# Sequential substitutions in a nanobody against a Bdellovibrio fimbrial protein

The target was a fimbrial protein from an unclassified Bdellovibrio, possibly represented here by a single domain.

Target sequence: MKSIKIAAALFSTLAVGTSAFAAYGPTGTLTISGVVAVVNELEVTATANATALNITGGETDKLVATVSEHSNNLNGYKIKMKSANGGQLVNTANSSVKTAYKLGYNGATKVTLSTGDTDMKTVNALTGLTTVSSNVNVDVTALATAAAGTYSDTITVSIVAN

Starting nanobody sequence: QVQLQESGGGLVQPGGSLRLSCAASGLTFSRASRSWYRQAPGKERELVATTTSSGGIAQYADSVKGRFTISRDNAKNTVSLQMNSLKPEDTAVYYCNLFQQTIGGIYDYWGQGTQVTVSS

The comparisons and contacts below all express a structure prediction model's view of the interface; none was measured in a laboratory.

## 1. S33->N and D108->N

This variant carried two substitutions in the starting design, the first current lead: S33->N in CDR1 and D108->N in CDR3. If the binder were edited in this way, it was predicted to bind the target far less strongly. In the lead, the S33 side chain hydrogen-bonded to the backbone of target A46, while D108 only grazed target A48. The model could not settle on a placement for the variant, so no new contacts could be read. Asparagine is bulkier than serine and may have fitted poorly beside A46, but D108->N changed too, removing a negative charge. The lead was unchanged.

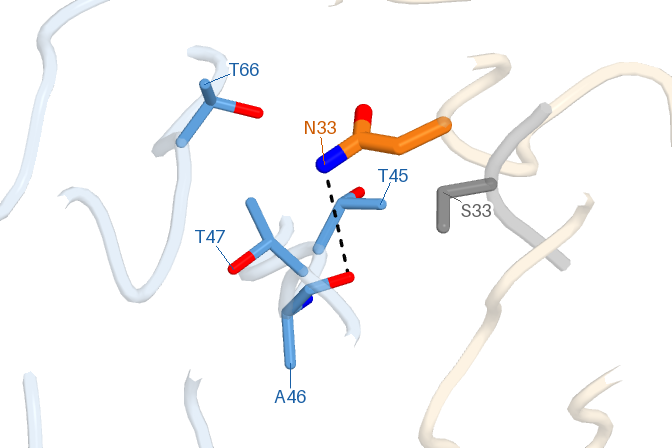
Close-up of S33->N, with the old side chain in gray, the new one in orange and target residues T45, A46, T47 and T66 in blue. Each close-up shows one of several predicted models, with close polar atoms joined by dashes; the text follows the consensus of the predictions, so the two can differ.

## 2. S53->F and S54->T

Two neighboring CDR2 residues changed together, S53->F and S54->T. For this binder, the pair was predicted to hinder binding severely. In the lead, S53 hydrogen-bonded to target E43, and S54 lay at the edge of the same residue. No trustworthy arrangement emerged for the variant. Phenylalanine is large and has no polar side-chain group with which to replace serine's hydrogen bond to an acidic residue, a plausible reason for the loss. The separate effect of S54->T remained unknown, and the lead stood.

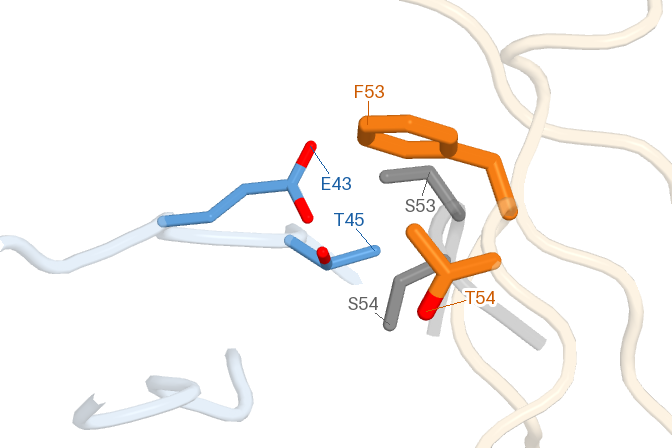
Close-up of S53->F and S54->T laid onto the earlier design's pose, with target residues E43 and T45.

## 3. T52->Q and F99->I

The next variant combined T52->Q in CDR2 with F99->I in CDR3. Should both substitutions be made, recognition of the target was expected to deteriorate sharply. F99 had lain against target A46, T47, A48 and T51, a broad contact, whereas T52 made only marginal contact with target T45 and T66. The variant's pose was too uncertain to interpret. Isoleucine is greasy but lacks an aromatic ring, so it may have covered this patch less well; the longer, polar glutamine could also have contributed. Neither substitution was carried forward.

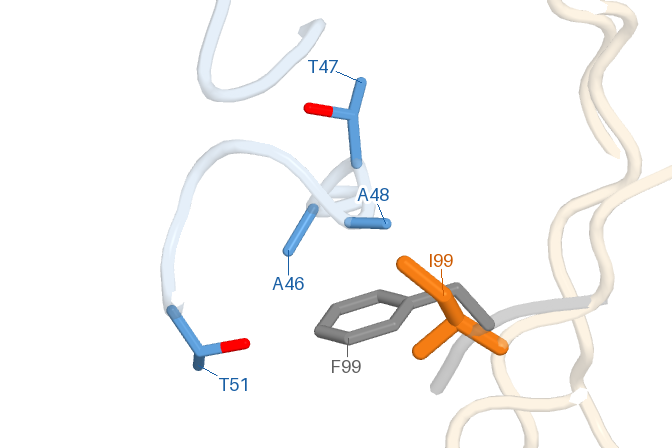
Close-up of F99->I laid onto the earlier design's pose, with target residues A46, T47, A48 and T51.

## 4. G55->L

A single CDR2 substitution, G55->L, was made in the current lead. Relative to that lead, the variant was predicted to bind about the same. G55 had no steady contact with the target, and neither did L55. Elsewhere, I57 lost its contact with target V132. The added greasy side chain apparently found no partner, which would fit the flat result. With no gain, the lead kept glycine here.

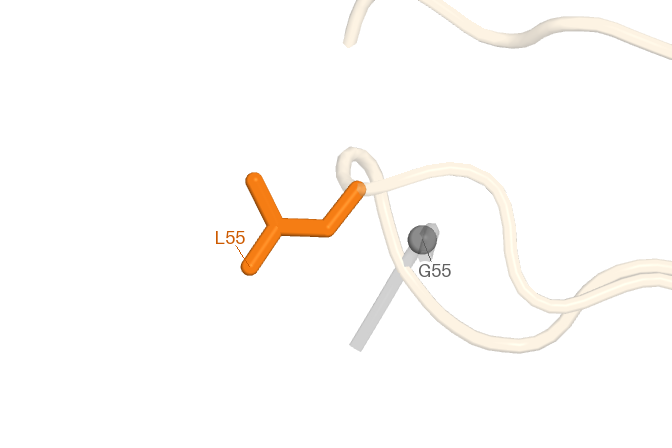
Close-up of G55->L, with the old binder laid onto the new pose and no target residue close enough to be drawn.

## 5. R31->Y and F99->W

This variant joined R31->Y in CDR1 to F99->W in CDR3. The pair was best thought of as a steep predicted downgrade to binding. R31 had formed a salt bridge with target E43, and F99 had covered A46, T47, A48 and T51 of the target. The modelled complex lost any dependable geometry. Tyrosine lacks arginine's positive charge and could not have kept the salt bridge. Tryptophan is aromatic but larger than phenylalanine, so its fit was also in question, and the two effects could not be separated. The lead was retained.

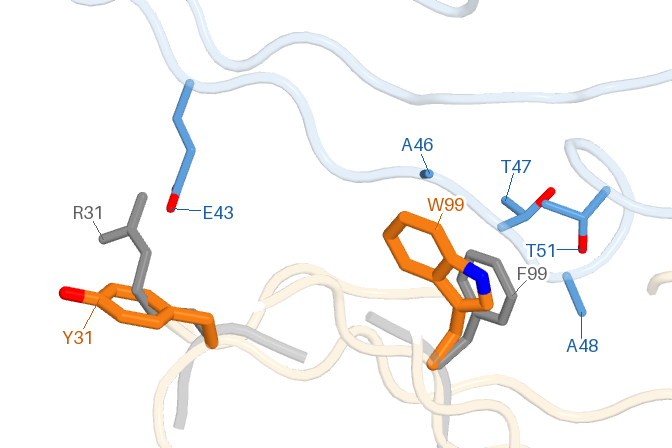
Close-up of R31->Y and F99->W laid onto the earlier design's pose, with target residues E43, A46, T47, A48 and T51.

## 6. Q59->H and F99->S

Here Q59->H in CDR2 accompanied F99->S in CDR3. The modelled grip of this variant on the target loosened greatly. Q59 had rested against target T66 and N135 and hydrogen-bonded to S133 and N135, while F99 had its broad contact with A46, T47, A48 and T51. The new side chains could not be placed reliably. Serine is small and polar, so it could not have replaced phenylalanine's greasy surface, though the loss of glutamine may have mattered as well. The lead did not change.

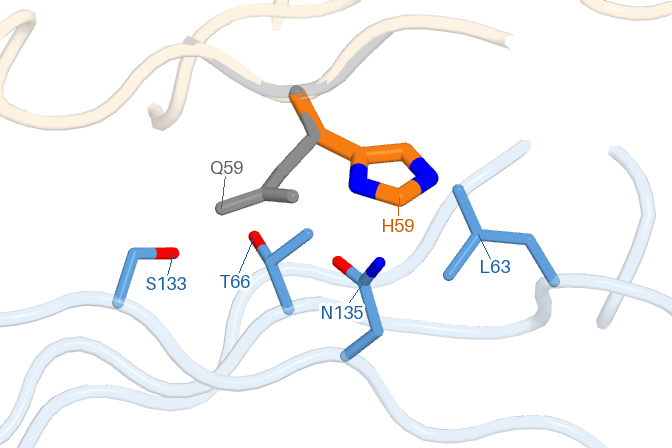
Close-up of Q59->H laid onto the earlier design's pose, with target residues L63, T66, S133 and N135.

## 7. S33->F and S53->T

The substitutions were S33->F in CDR1 and S53->T in CDR2. If the current lead were edited in this way, it was predicted to bind the target far less strongly. S33 had hydrogen-bonded through its side chain to the backbone of target A46, and S53 had hydrogen-bonded to target E43. The prediction offered no firm pose for their replacements. Phenylalanine could not have made the side-chain hydrogen bond of S33. Threonine keeps a hydroxyl, so its part in the loss was harder to judge. Both serines stayed in the lead.

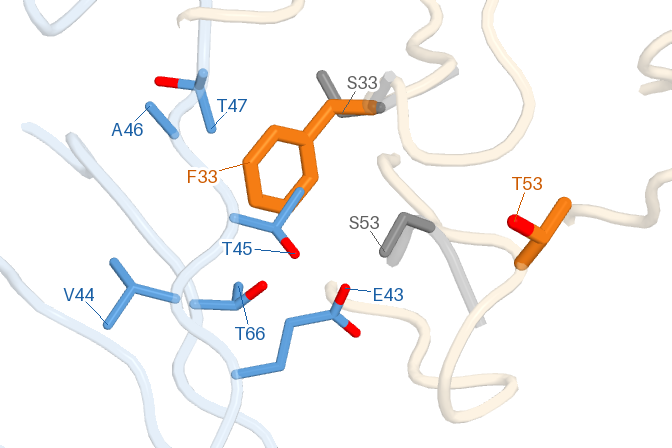
Close-up of S33->F and S53->T laid onto the earlier design's pose, with target residues E43, V44, T45, A46, T47 and T66.

## 8. T52->S and S53->G

Two adjacent CDR2 residues were made smaller, T52->S and S53->G. For this binder, the pair was predicted to help binding. S52 kept the marginal contact with target T45 and T66 that T52 had made. S53's hydrogen bond to target E43 disappeared, but the backbone of G53 hydrogen-bonded to target T45, and S54 now reached E43 through hydrogen bonds from both its backbone and its side chain. Glycine's lack of a side chain may have let this stretch sit closer, although the pair was not tested apart. Both substitutions entered the current lead.

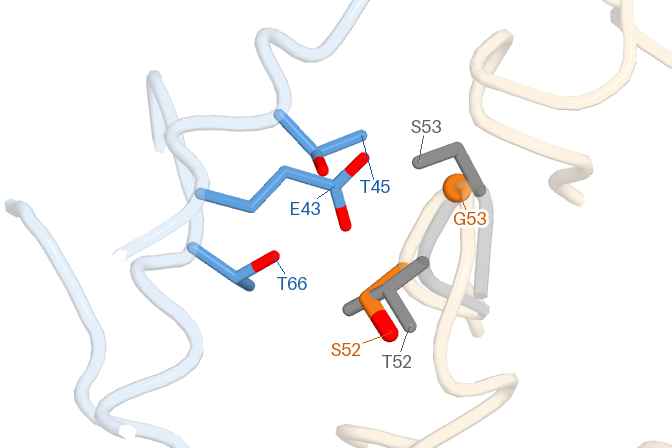
Close-up of T52->S and S53->G, with target residues E43, T45 and T66.

## 9. T51->Q

One CDR2 substitution was tested alone, T51->Q. Should it be made, recognition of the target was expected to deteriorate sharply. The binder's T51 had only slight contact with target T45, and Q51 came without a reliable pose. The contacts therefore did not explain so large a loss. Glutamine is longer than threonine and may have disturbed the loop, but that remained a guess. The lead kept T51.

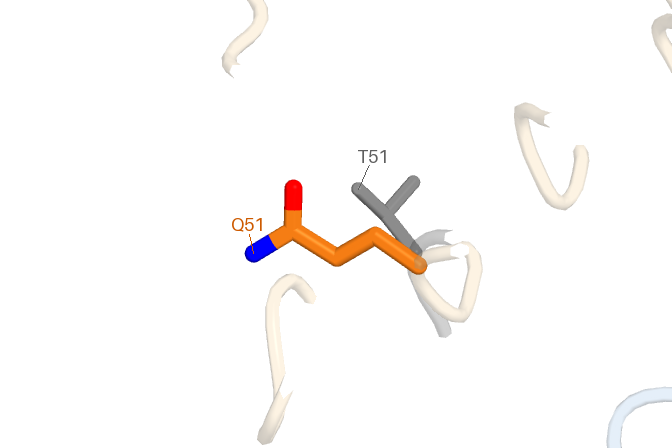
Close-up of T51->Q laid onto the earlier design's pose, with no target residue close enough to be drawn.

## 10. S54->R and I57->F

This variant placed two larger side chains in CDR2, S54->R and I57->F. Relative to the current lead, it was predicted to bind better. S54's hydrogen bonds to target E43 gave way to a salt bridge and close contact from R54. F57 kept I57's contacts with target V132 and S133 and added T131, while I106 lost its contact with target T51. Arginine's positive charge suited the acidic E43, and the aromatic ring offered more surface; either or both might account for the gain. Both substitutions were carried forward.

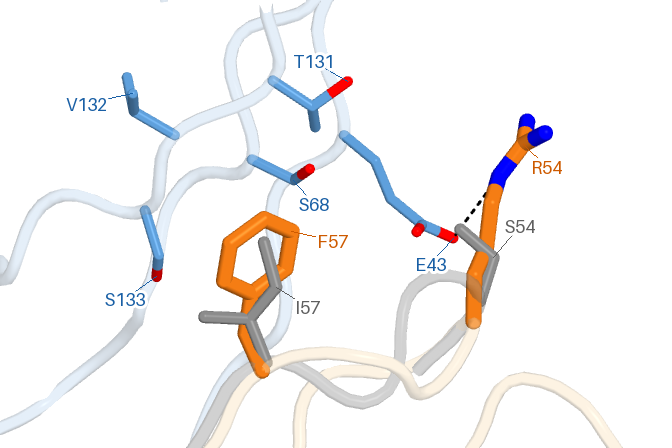
Close-up of S54->R and I57->F, with target residues E43, S68, T131, V132 and S133.

## 11. F57->A and F99->T

Two phenylalanines were replaced, F57->A in CDR2 and F99->T in CDR3. The pair was best thought of as a severe predicted downgrade to binding. F57 had covered target T131, V132 and S133, and F99 had covered A46, T47, A48 and T51. The variant gave no interpretable interface. Alanine and threonine are both much smaller than phenylalanine, so greasy contact was probably lost at two sites at once, in shares that could not be assigned. Both phenylalanines remained in the lead.

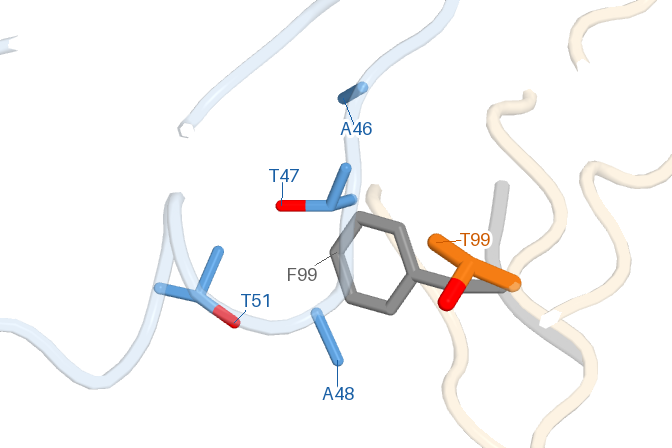
Close-up of F99->T laid onto the earlier design's pose, with target residues A46, T47, A48 and T51.

## 12. N97->M and Q101->T

Both substitutions fell in CDR3, N97->M and Q101->T. The modelled grip of this variant on the target loosened greatly. N97 had lain at the margin of target A48, and Q101 had rested against target A46. Neither replacement could be positioned with confidence. Threonine is shorter than glutamine and may not have reached A46 as well, while methionine exchanged a polar side chain for a greasy one. Nothing separated the two effects, and the lead was kept.

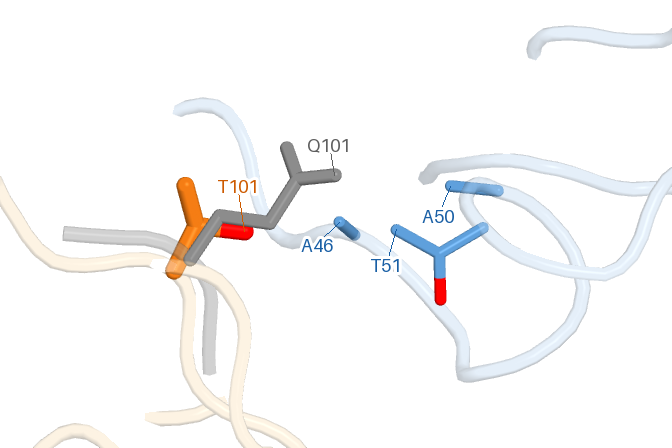
Close-up of Q101->T laid onto the earlier design's pose, with target residues A46, A50 and T51.

## 13. G55->H

Position 55 in CDR2 was revisited with a single substitution, G55->H. If the current lead were edited in this way, it was predicted to bind the target more strongly. G55 had made no steady contact. H55 hydrogen-bonded to target S68 and lay against S68 and T131, while R54 moved its salt bridge from target E43 to E41. Histidine is both polar and aromatic, which probably suited this mixed surface better than the purely greasy leucine tried earlier. H55 joined the lead.

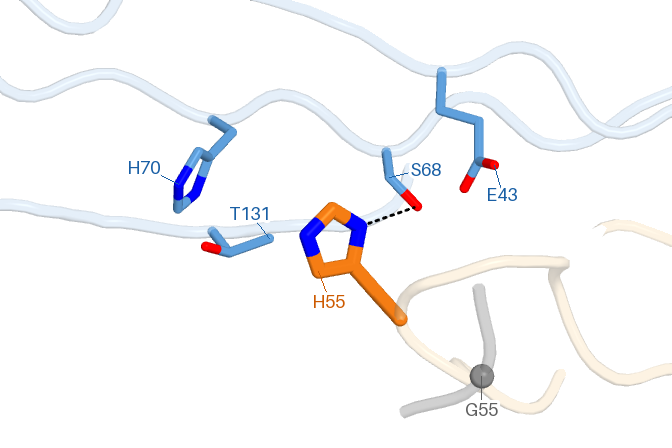
Close-up of G55->H, with target residues E43, S68, H70 and T131.

## 14. G53->T and R54->T

Two CDR2 residues both became threonine, G53->T and R54->T. For this binder, the pair was predicted to hinder binding. T53 gained a hydrogen bond to target E43, but the hydrogen bond from G53's backbone to target T45 was lost. So were R54's salt bridge with E41 and its backbone hydrogen bond to E43, with T54 left at the fringe of E43. Uncharged threonine could not replace arginine's attraction to an acidic residue, a likely part of the decline. The lead kept G53 and R54.

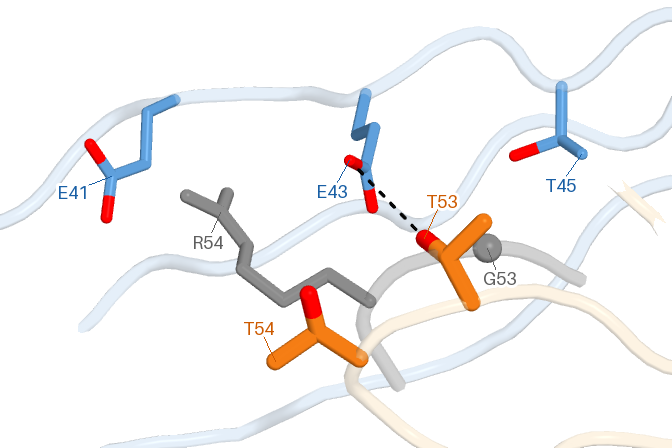
Close-up of G53->T and R54->T, with target residues E41, E43 and T45.

## 15. A32->G

A single CDR1 substitution was made, A32->G. Should it be made, recognition of the target was expected to continue essentially unaltered. Both A32 and G32 made only light contact with target T45. Nearby, S52 settled against T45 while G53 lost its backbone hydrogen bond to that residue. Alanine and glycine differ by very little, consistent with the small effect. The lead retained alanine.

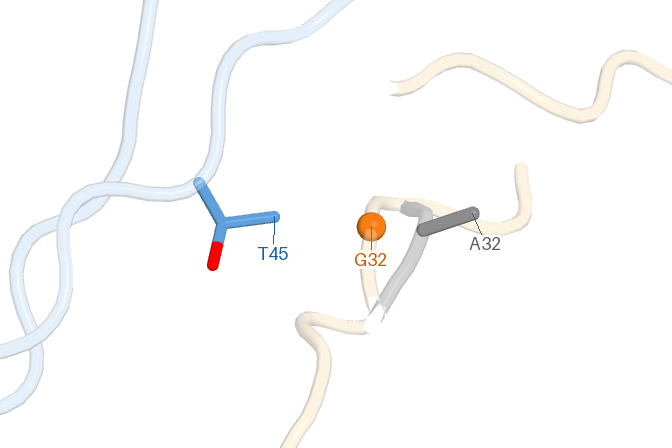
Close-up of A32->G, with target residue T45.

## 16. R54->S and F57->Y

This CDR2 variant paired R54->S with F57->Y. Relative to the current lead, it was predicted to bind worse. S54 hydrogen-bonded to target E43 through backbone and side chain, but R54's salt bridge with E41 was gone. Y57 kept contact with target T131 and S133 but not V132. H55 shifted from T131 to E43, W110 lost A48, and I106 regained target T51. Loss of the positive charge probably contributed, though tyrosine's added polarity beside V132 could have too. Neither substitution was adopted.

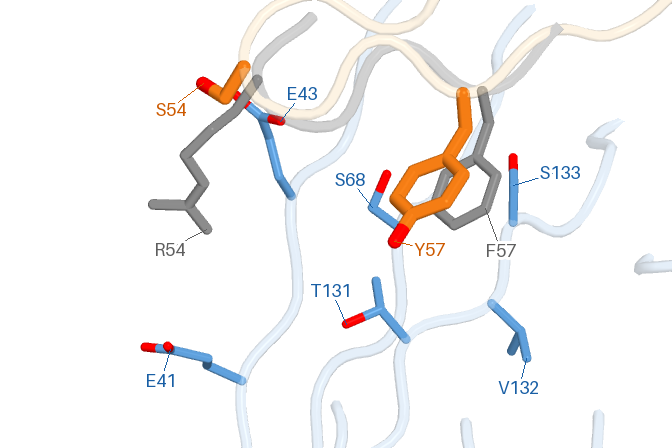
Close-up of R54->S and F57->Y, with target residues E41, E43, S68, T131, V132 and S133.

## 17. S52->D and F99->Y

The substitutions were S52->D in CDR2 and F99->Y in CDR3. The pair was best thought of as a predicted upgrade to binding. Y99 kept F99's contacts with target A46, T47 and A48 and hydrogen-bonded to target T51. D52 rested against target T45, and R54 returned its salt bridge from E41 to E43, while the backbone hydrogen bonds of G53 and R54 were lost. Tyrosine retains an aromatic ring and adds a hydroxyl, a plausible source of the gain, but the share due to D52 was unresolved. Both substitutions entered the lead.

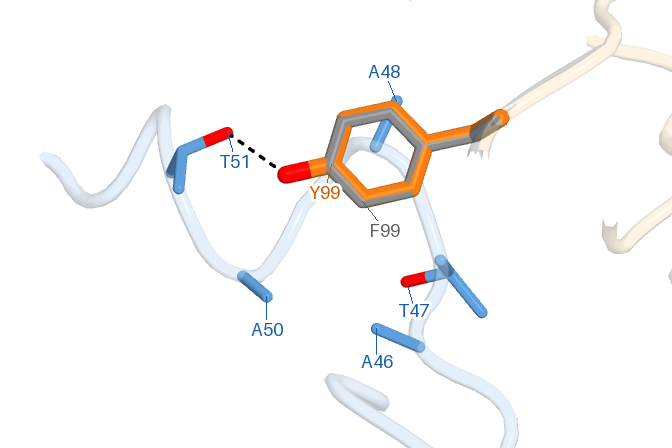
Close-up of F99->Y, with target residues A46, T47, A48, A50 and T51.

## Final design and what the target favored

The last variant was the overall best, predicted to bind far better than the starting design. It carried D52, G53, R54, H55, F57 and Y99.

Final nanobody sequence: QVQLQESGGGLVQPGGSLRLSCAASGLTFSRASRSWYRQAPGKERELVATTDGRHGFAQYADSVKGRFTISRDNAKNTVSLQMNSLKPEDTAVYYCNLYQQTIGGIYDYWGQGTQVTVSS

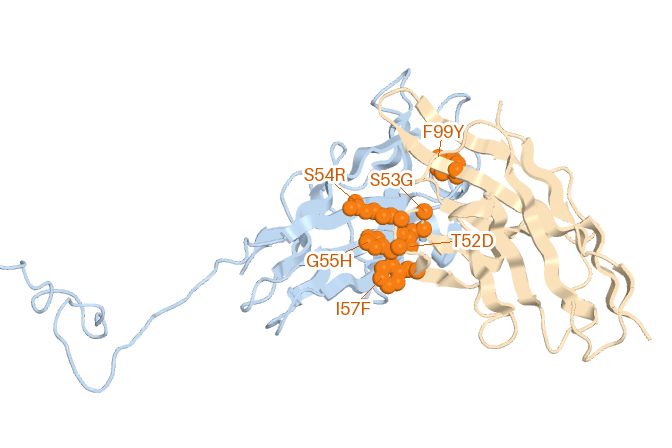
The whole final complex, with the target in pale blue, the binder in pale orange and the side chains that differ from the start as orange spheres.

The predictions favored positive charge facing the target's acidic E43 and E41. R54 served this role, and both variants that removed its charge were predicted to be worse, though each carried a second change. R31 also paired with E43; its only replacement, tyrosine, failed alongside F99->W.

Position 99 seemed to need an aromatic side chain of the right size and polarity for the A46 to T51 stretch. Tyrosine did best, whereas isoleucine, serine, threonine and tryptophan all appeared in much weaker variants, never alone. At position 57, phenylalanine suited T131, V132 and S133; alanine and tyrosine fared worse, again in pairs.

Position 55 gave the cleanest lesson, since both substitutions were made singly: histidine, able to hydrogen-bond to S68, was favored, while leucine added nothing. At position 53, glycine was favored over the bulkier side chains tried, though always in company. Position 52 accepted serine and then aspartate in improved pairs, but glutamine appeared in a much weaker one.

The predictions also advised keeping S33 beside A46, along with Q59 and Q101, whose replacements were tested only in pairs. T51 deserved particular caution, because glutamine there was strongly disfavored on its own for reasons the contacts did not show. Position 32 tolerated alanine or glycine about equally.